# Designing a nanobody against a cupin domain protein

The target is a cupin domain-containing protein from Desulfovibrionaceae.

Target sequence: MAGQQDQSPHYAIAGRQSIVETPDVRVTLMTLAPGEATPWHSHSAITDTAFRLDGEVEVQAREPEEAIRLLPGEPCRMEPGRAHRVVNAGQTHCRFLLVQGVGPYDFLKV

Starting nanobody, numbered sequentially along the chain: QVQLVETGGGLVQPGGSLKLSCAASGSISSFAYVGWYRQAPGKQRELVATMDTLFGASSEDSVKGRFTISRDNAKNTVYLQMNSLKPEDTAVYYCNADPGRIDEPDYWGQGTQVTVSS

A model of the two together, with the target as the first chain:
Amino acid sequence: MAGQQDQSPHYAIAGRQSIVETPDVRVTLMTLAPGEATPWHSHSAITDTAFRLDGEVEVQAREPEEAIRLLPGEPCRMEPGRAHRVVNAGQTHCRFLLVQGVGPYDFLKV
Amino acid sequence: QVQLVETGGGLVQPGGSLKLSCAASGSISSFAYVGWYRQAPGKQRELVATMDTLFGASSEDSVKGRFTISRDNAKNTVYLQMNSLKPEDTAVYYCNADPGRIDEPDYWGQGTQVTVSS
Repeated sequence: MAGQQDQSPHYAIAGRQSIVETPDVRVTLMTLAPGEATPWHSHSAITDTAFRLDGEVEVQAREPEEAIRLLPGEPCRMEPGRAHRVVNAGQTHCRFLLVQGVGPYDFLKV
Repeated sequence: QVQLVETGGGLVQPGGSLKLSCAASGSISSFAYVGWYRQAPGKQRELVATMDTLFGASSEDSVKGRFTISRDNAKNTVYLQMNSLKPEDTAVYYCNADPGRIDEPDYWGQGTQVTVSS
């Protein structure tokens, strides 16, 4: 915290690297800094499947309320219509792979 | 704490252009995600275009090549340039600013109506 060198405010860092993008499927590498989260959202047609790569990653969902700490190698799926977000649950940057499909993509902020 | 006010909506013919503005009452540079959403009657609010500090601007497929998001941090304003408008673009357009933090809510504007009809 002390010793930050830049002269401007940083935007919070939600790194996104597109790996695959087709009409039916998106695969994205996501990076979150400590304290960061994706927006709460849902999708009308696609399933979000998240895989932890490093750091502490938690998927939070509604109806029912769940908080799922991701384990390495295990998929966490959010079916169409279900509101969810991904949070950094740790004290270092975290990364997760987000696989979205199969079907037309939308992003419904809730 | 932050208030967002959209302007620039209106009635336009197909093929026309509009530029929407979203003025923020506080610093917009502190938000991880800024974006434009739209809601047509009977539909859910959907993402149109988003911008963050790492990847810059992107637009959804249905508007790609036609709509461009931009921002001016000095003016605390986010813009949506809308070209080649179609009747399907008719909706209320909302500005959203999200800190991207676990313990903070996002902020929404009141919306501005865009109507595309001949």

All structures and binding outcomes here come from a computer model's assessment of the interface, not from experiment.

## Design 1: F55Y and G100K

In the starting nanobody, our first baseline, F55 in CDR2 rests on target G15, and G100 in CDR3 forms a backbone hydrogen bond with target A37. What happens with tyrosine at 55 and lysine at 100?

By the model, this design is far less likely to bind, and it is dropped. No reliable pose emerges. Lysine may crowd the backbone pairing, but the two changes cannot be judged separately.

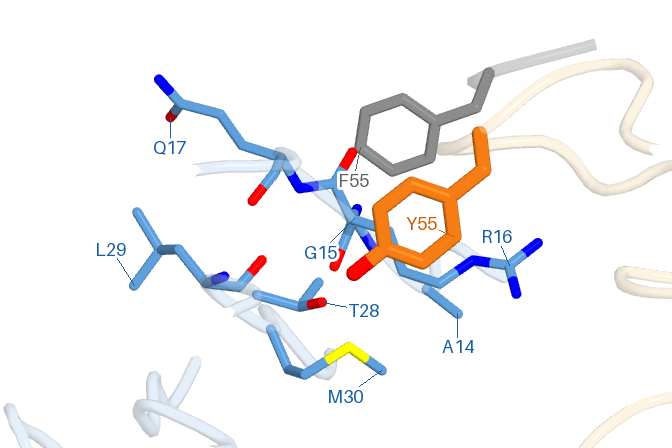
F55Y overlaid on the earlier pose near target G15, R16 and T28, with the old side chain gray, the new one orange and target residues blue. Throughout, dashed lines are the polar contacts of just the one model drawn; the text follows the consensus of the predictions, so the two can differ.

## Design 2: F55W and P99L

Binder F55 lies on target G15, while P99 in CDR3 only grazes target A12. How do tryptophan and leucine fare in their places?

The model finds the pair more likely to bind, making this the baseline. The nanobody shifts, and W55 meets target R26, Q100, Y105 and F107, while L99 still only grazes A12. Binder Y33 takes over from Y37 against target K109, and binder A32 and D52 reach target P39 and F107, respectively. The broad tryptophan ring plausibly suits its aromatic neighbors, though leucine may share the credit.

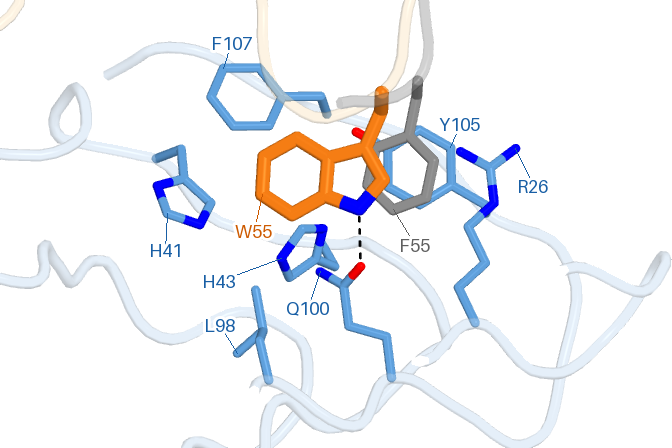
F55W beside target R26, Q100, Y105 and F107, with the old binder overlaid on the new pose.

## Design 3: G100S

Binder G100 pairs its backbone with that of target A37. Is there room for a small serine?

Binding becomes far less likely in the model, so glycine stays. The complex has no dependable pose. This close approach may need the absence of a side chain, or a backbone bend that glycine adopts most easily.

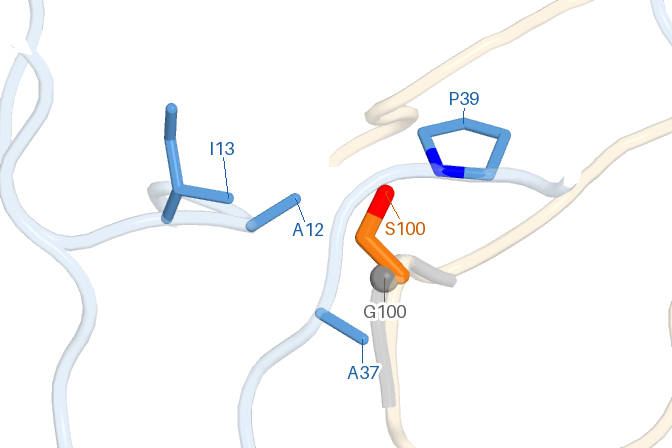
G100S near target A12, I13, A37 and P39.

## Design 4: Y33E and L99A

Y33 in CDR1 sits against target P39, F107 and K109, and binder L99 brushes target A12. What follows from glutamate at 33 and alanine at 99?

The model rates this design far less likely to bind, and neither change is kept. It cannot place the nanobody with confidence. Glutamate could in principle pair with K109, but it probably makes a poor partner for the nonpolar rings of P39 and F107. Alanine may also contribute.

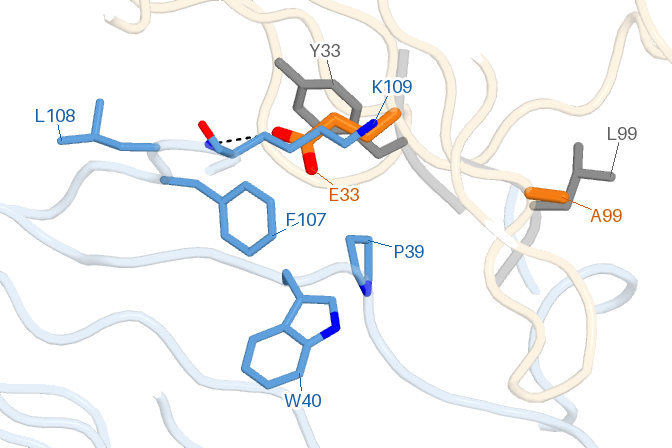
Y33E and L99A, with target P39, F107 and K109.

## Design 5: D52Q

D52 in CDR2 leans on target F107. How does a longer, uncharged glutamine compare?

The baseline holds, since the variant is far less likely to bind by the model. With no trustworthy pose, the cause is uncertain. The short aspartate may fit a tight space or help shape CDR2.

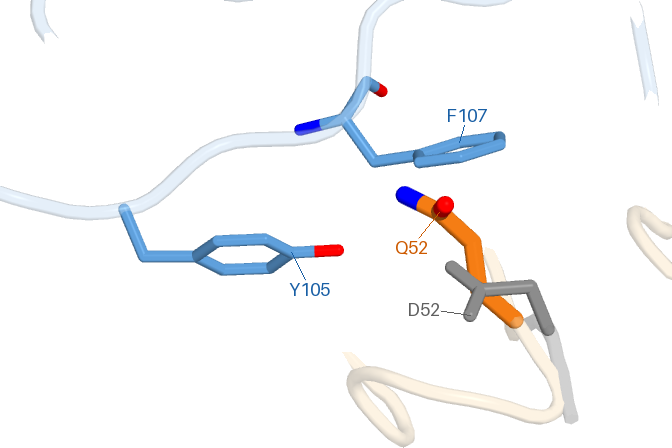
D52Q overlaid on the earlier pose beside target Y105 and F107.

## Design 6: Y33F

Binder Y33 contacts target P39, F107 and K109. Does removing its hydroxyl matter?

It does: the model considers binding less likely, and tyrosine is retained. F33 touches the same residues. Elsewhere, binder W55 loses target Q100, while binder Y37, L47 and L54 gain contacts. These shifts do not clearly explain the decline, but the ring alone seems not to replace tyrosine.

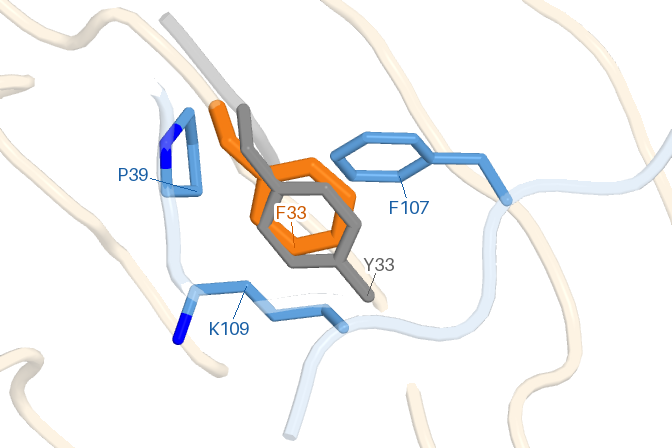
Y33F against target P39, F107 and K109.

## Design 7: F31A

F31 in CDR1 makes only glancing contact with target A12. What does trimming it to alanine do?

This design is less likely to bind, according to the model, and is set aside. A31 has no stable target contact, and the pose moves. Binder S30 and L54 gain contacts, but binder Y33 loses target P39, D52 loses F107, and W55 loses Q100. F31 may support the loop that positions other residues.

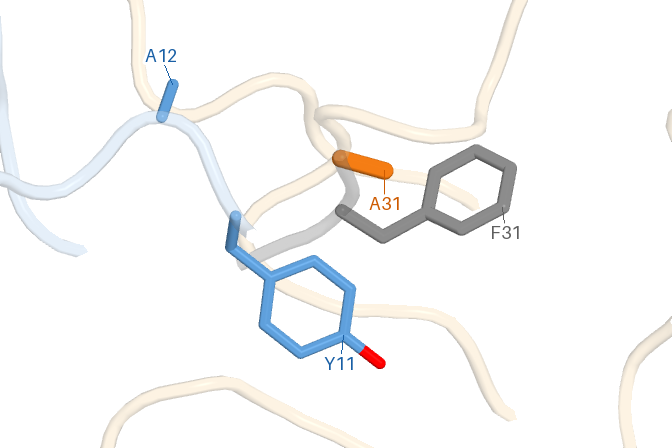
F31A near target Y11 and A12.

## Design 8: I102R

I102 in CDR3 nestles against target G35, E36 and V87, and its backbone hydrogen-bonds to G35 and R85. How does arginine fare here?

The model makes binding far less likely, so isoleucine remains. In a shifted pose, R102 keeps both hydrogen bonds and adds one to the backbone of target N88, but loses contact with E36. A positive charge near R85 and the nonpolar V87 probably costs more than the added bond returns.

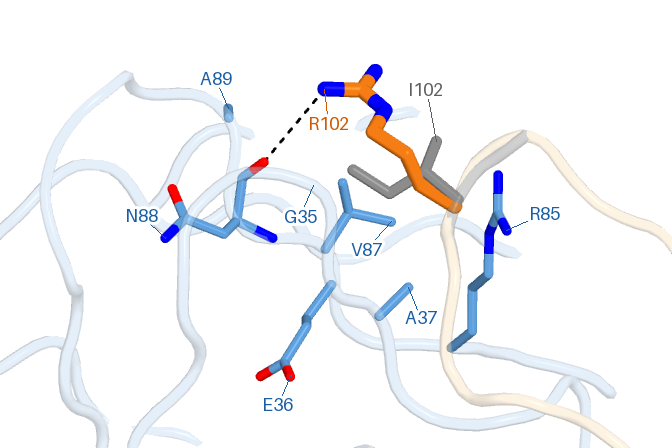
I102R among target G35, E36, R85, V87 and N88.

## Design 9: G100H

Binder G100 hydrogen-bonds to the backbone of target A37. What if it becomes histidine, with its flat, polar ring?

Histidine leaves the nanobody far less likely to bind in the model, and is discarded. No convincing pose is found. Since serine and histidine each have this effect alone, the position appears to need glycine, which could also explain design 1.

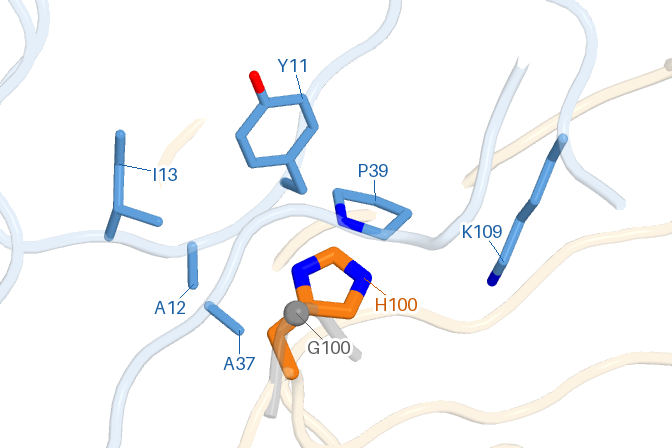
G100H near target A12, I13, A37 and P39.

## Design 10: T53F

In the baseline, T53 in CDR2 hydrogen-bonds to target R16 through its backbone. What does a phenylalanine side chain do here?

By the model, the design is more likely to bind, and it becomes the baseline. F53 keeps the backbone bond and settles against target M30, T38, P39, H41 and F107, apparently filling a largely nonpolar pocket. Binder D52 gains a hydrogen bond to target Y105, and binder L54 reaches target T28. These gains seem to outweigh W55 losing target R26, Q100 and Y105.

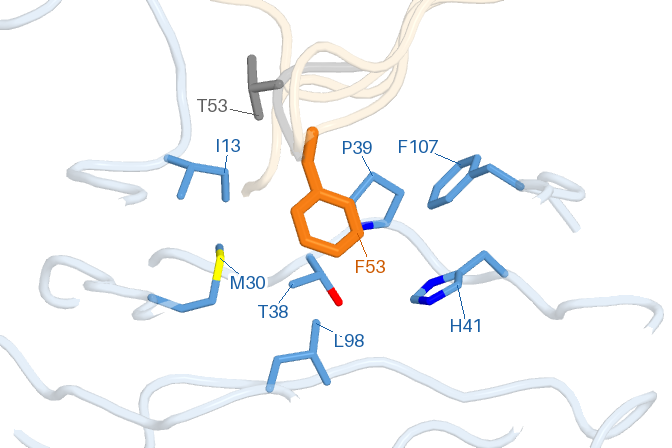
T53F among target M30, T38, P39, H41 and F107.

## Design 11: S29M

S29 in CDR1 has no lasting target contact in the baseline. What is the effect of a long, nonpolar methionine?

The modelled chance of binding falls sharply, and serine stays. The pose is too uncertain for contacts to explain why. Methionine might disturb CDR1 or crowd the target near Y11.

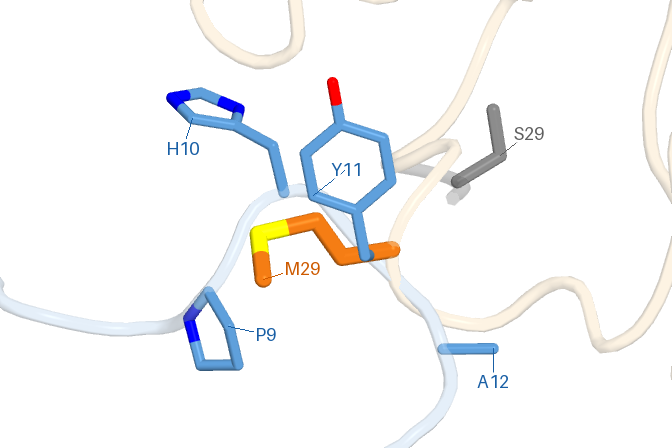
S29M overlaid on the earlier pose near target P9, H10, Y11 and A12.

## Design 12: D98F

D98 in CDR3 lies against target P39 and K109 and forms a salt bridge with the lysine. How does phenylalanine compare?

The model judges the variant far less likely to bind, leaving the baseline unchanged. No reliable pose remains. A ring might suit P39, but it cannot balance the charge of K109 and may be too bulky.

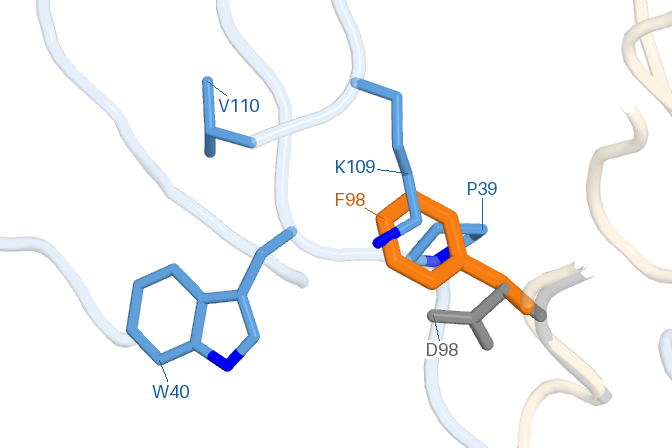
D98F overlaid on the earlier pose beside target P39 and K109.

## Design 13: G56I

G56 in CDR2 makes no consistent contact with the target. What happens when it becomes isoleucine?

Binding is more likely by the model, and this design takes over as the baseline. I56 touches target R26 and Y105, probably adding useful nonpolar contact with the arginine's stem and the tyrosine's ring. Binder R71 also no longer sits close to target R16, which may ease repulsion between their positive charges.

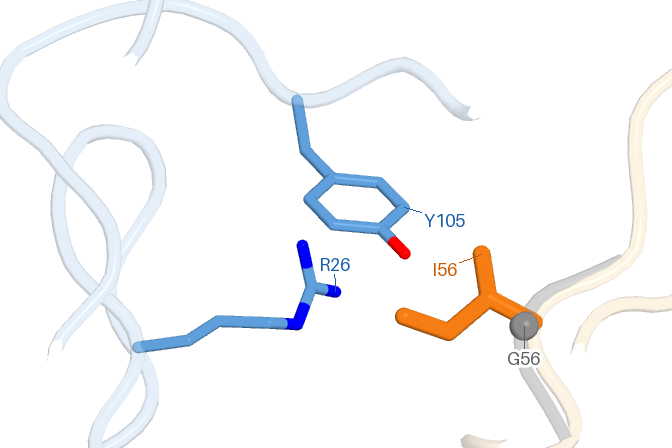
G56I beside target R26 and Y105.

## Design 14: I56V

Binder I56 rests on target R26 and Y105. Does valine, one carbon smaller, behave differently?

The model finds it about equally likely to bind, and the baseline keeps isoleucine. V56 holds on to Y105 but no longer reaches R26, suggesting that the tyrosine contact matters more.

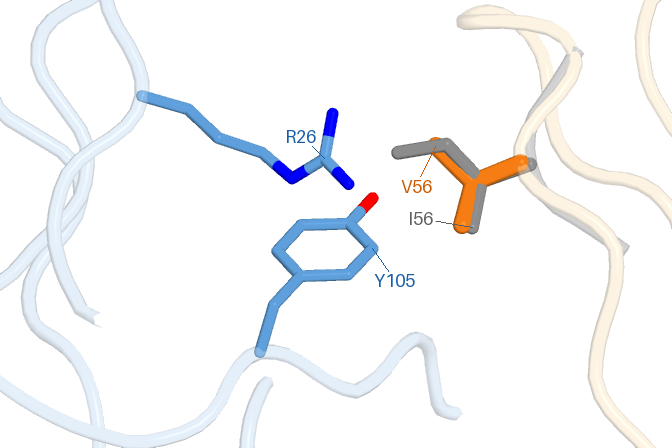
I56V beside target R26 and Y105.

## Design 15: F53T

Binder F53 now contacts target M30, T38, P39, H41, L98 and F107, with a backbone bond to R16. What does restoring threonine do, with I56 in place?

The reversal makes binding less likely in the model, so F53 stays. T53 keeps the backbone bond and touches P39 and F107, but loses M30, T38, H41 and L98. Binder Y33 also loses target P39. As in design 10, filling the pocket appears to be what helps.

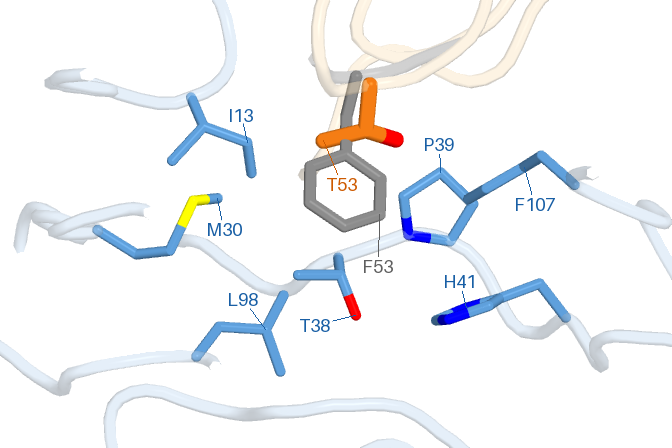
F53T among target M30, T38, P39, H41, L98 and F107.

## Design 16: S30G and Y33V

In CDR1, S30 touches target Y11, and Y33 spans target P39, F107 and K109. How do the smaller glycine and valine fare?

Together they make the nanobody far less likely to bind, by the model, and both are dropped. The pose shifts, G30 only skims target A14, and V33 keeps P39 and F107 but loses K109. Binder A32 leaves target I13 and P39, and binder I102 loses its bond to target R85. A shorter reach at 33, a looser loop at 30, or both could be responsible.

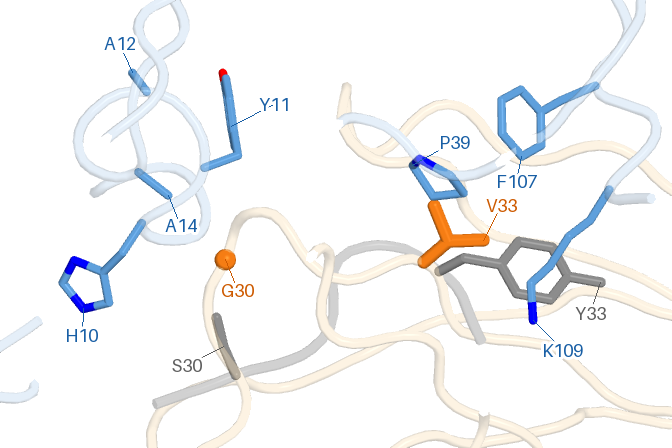
S30G and Y33V near target Y11, A14, P39, F107 and K109.

## What this target wants

The best is design 13, carrying T53F, F55W, G56I and P99L. By the model, it is far more likely to bind than the starting nanobody, and its interface is confidently predicted.

Final sequence: QVQLVETGGGLVQPGGSLKLSCAASGSISSFAYVGWYRQAPGKQRELVATMDFLWIASSEDSVKGRFTISRDNAKNTVYLQMNSLKPEDTAVYYCNADLGRIDEPDYWGQGTQVTVSS

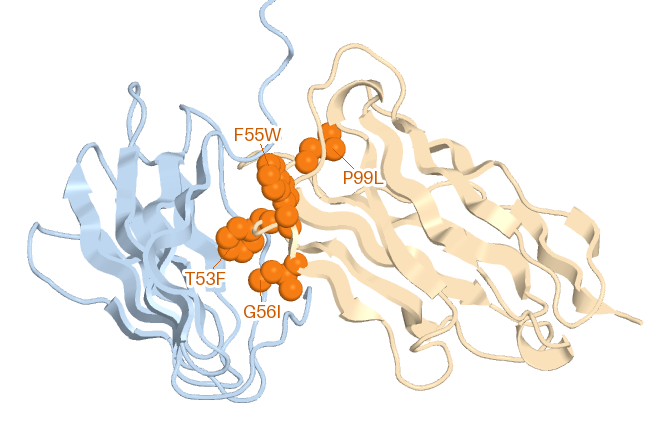
The final complex, with the target pale blue, the binder pale orange and the side chains that differ from the start as orange spheres.

In CDR2, the predictions favor an aromatic ring at 53 to fill the pocket lined by target M30, P39, H41, L98 and F107. They also favor a branched nonpolar residue at 56, isoleucine or valine, against target Y105. Binder D52 hydrogen-bonds to that tyrosine, and L54 covers target T28 and M30. W55 ends up against target R16, although its benefit is never separated from that of L99.

In CDR3, the predictions favor glycine at 100 and nonpolar isoleucine at 102, whose backbones pair with target A37 and G35. Binder D98 and D106 supply negative charges to target K109. In CDR1, tyrosine is preferred at 33, across target P39, F107 and K109.

The predictions argue against a side chain at 100, arginine at 102, glutamine at 52 and trading the charge at 98 for a ring. They also call for care at binder positions 29 and 31, where changes lower the modelled chance of binding even though the original residues make little contact with the target.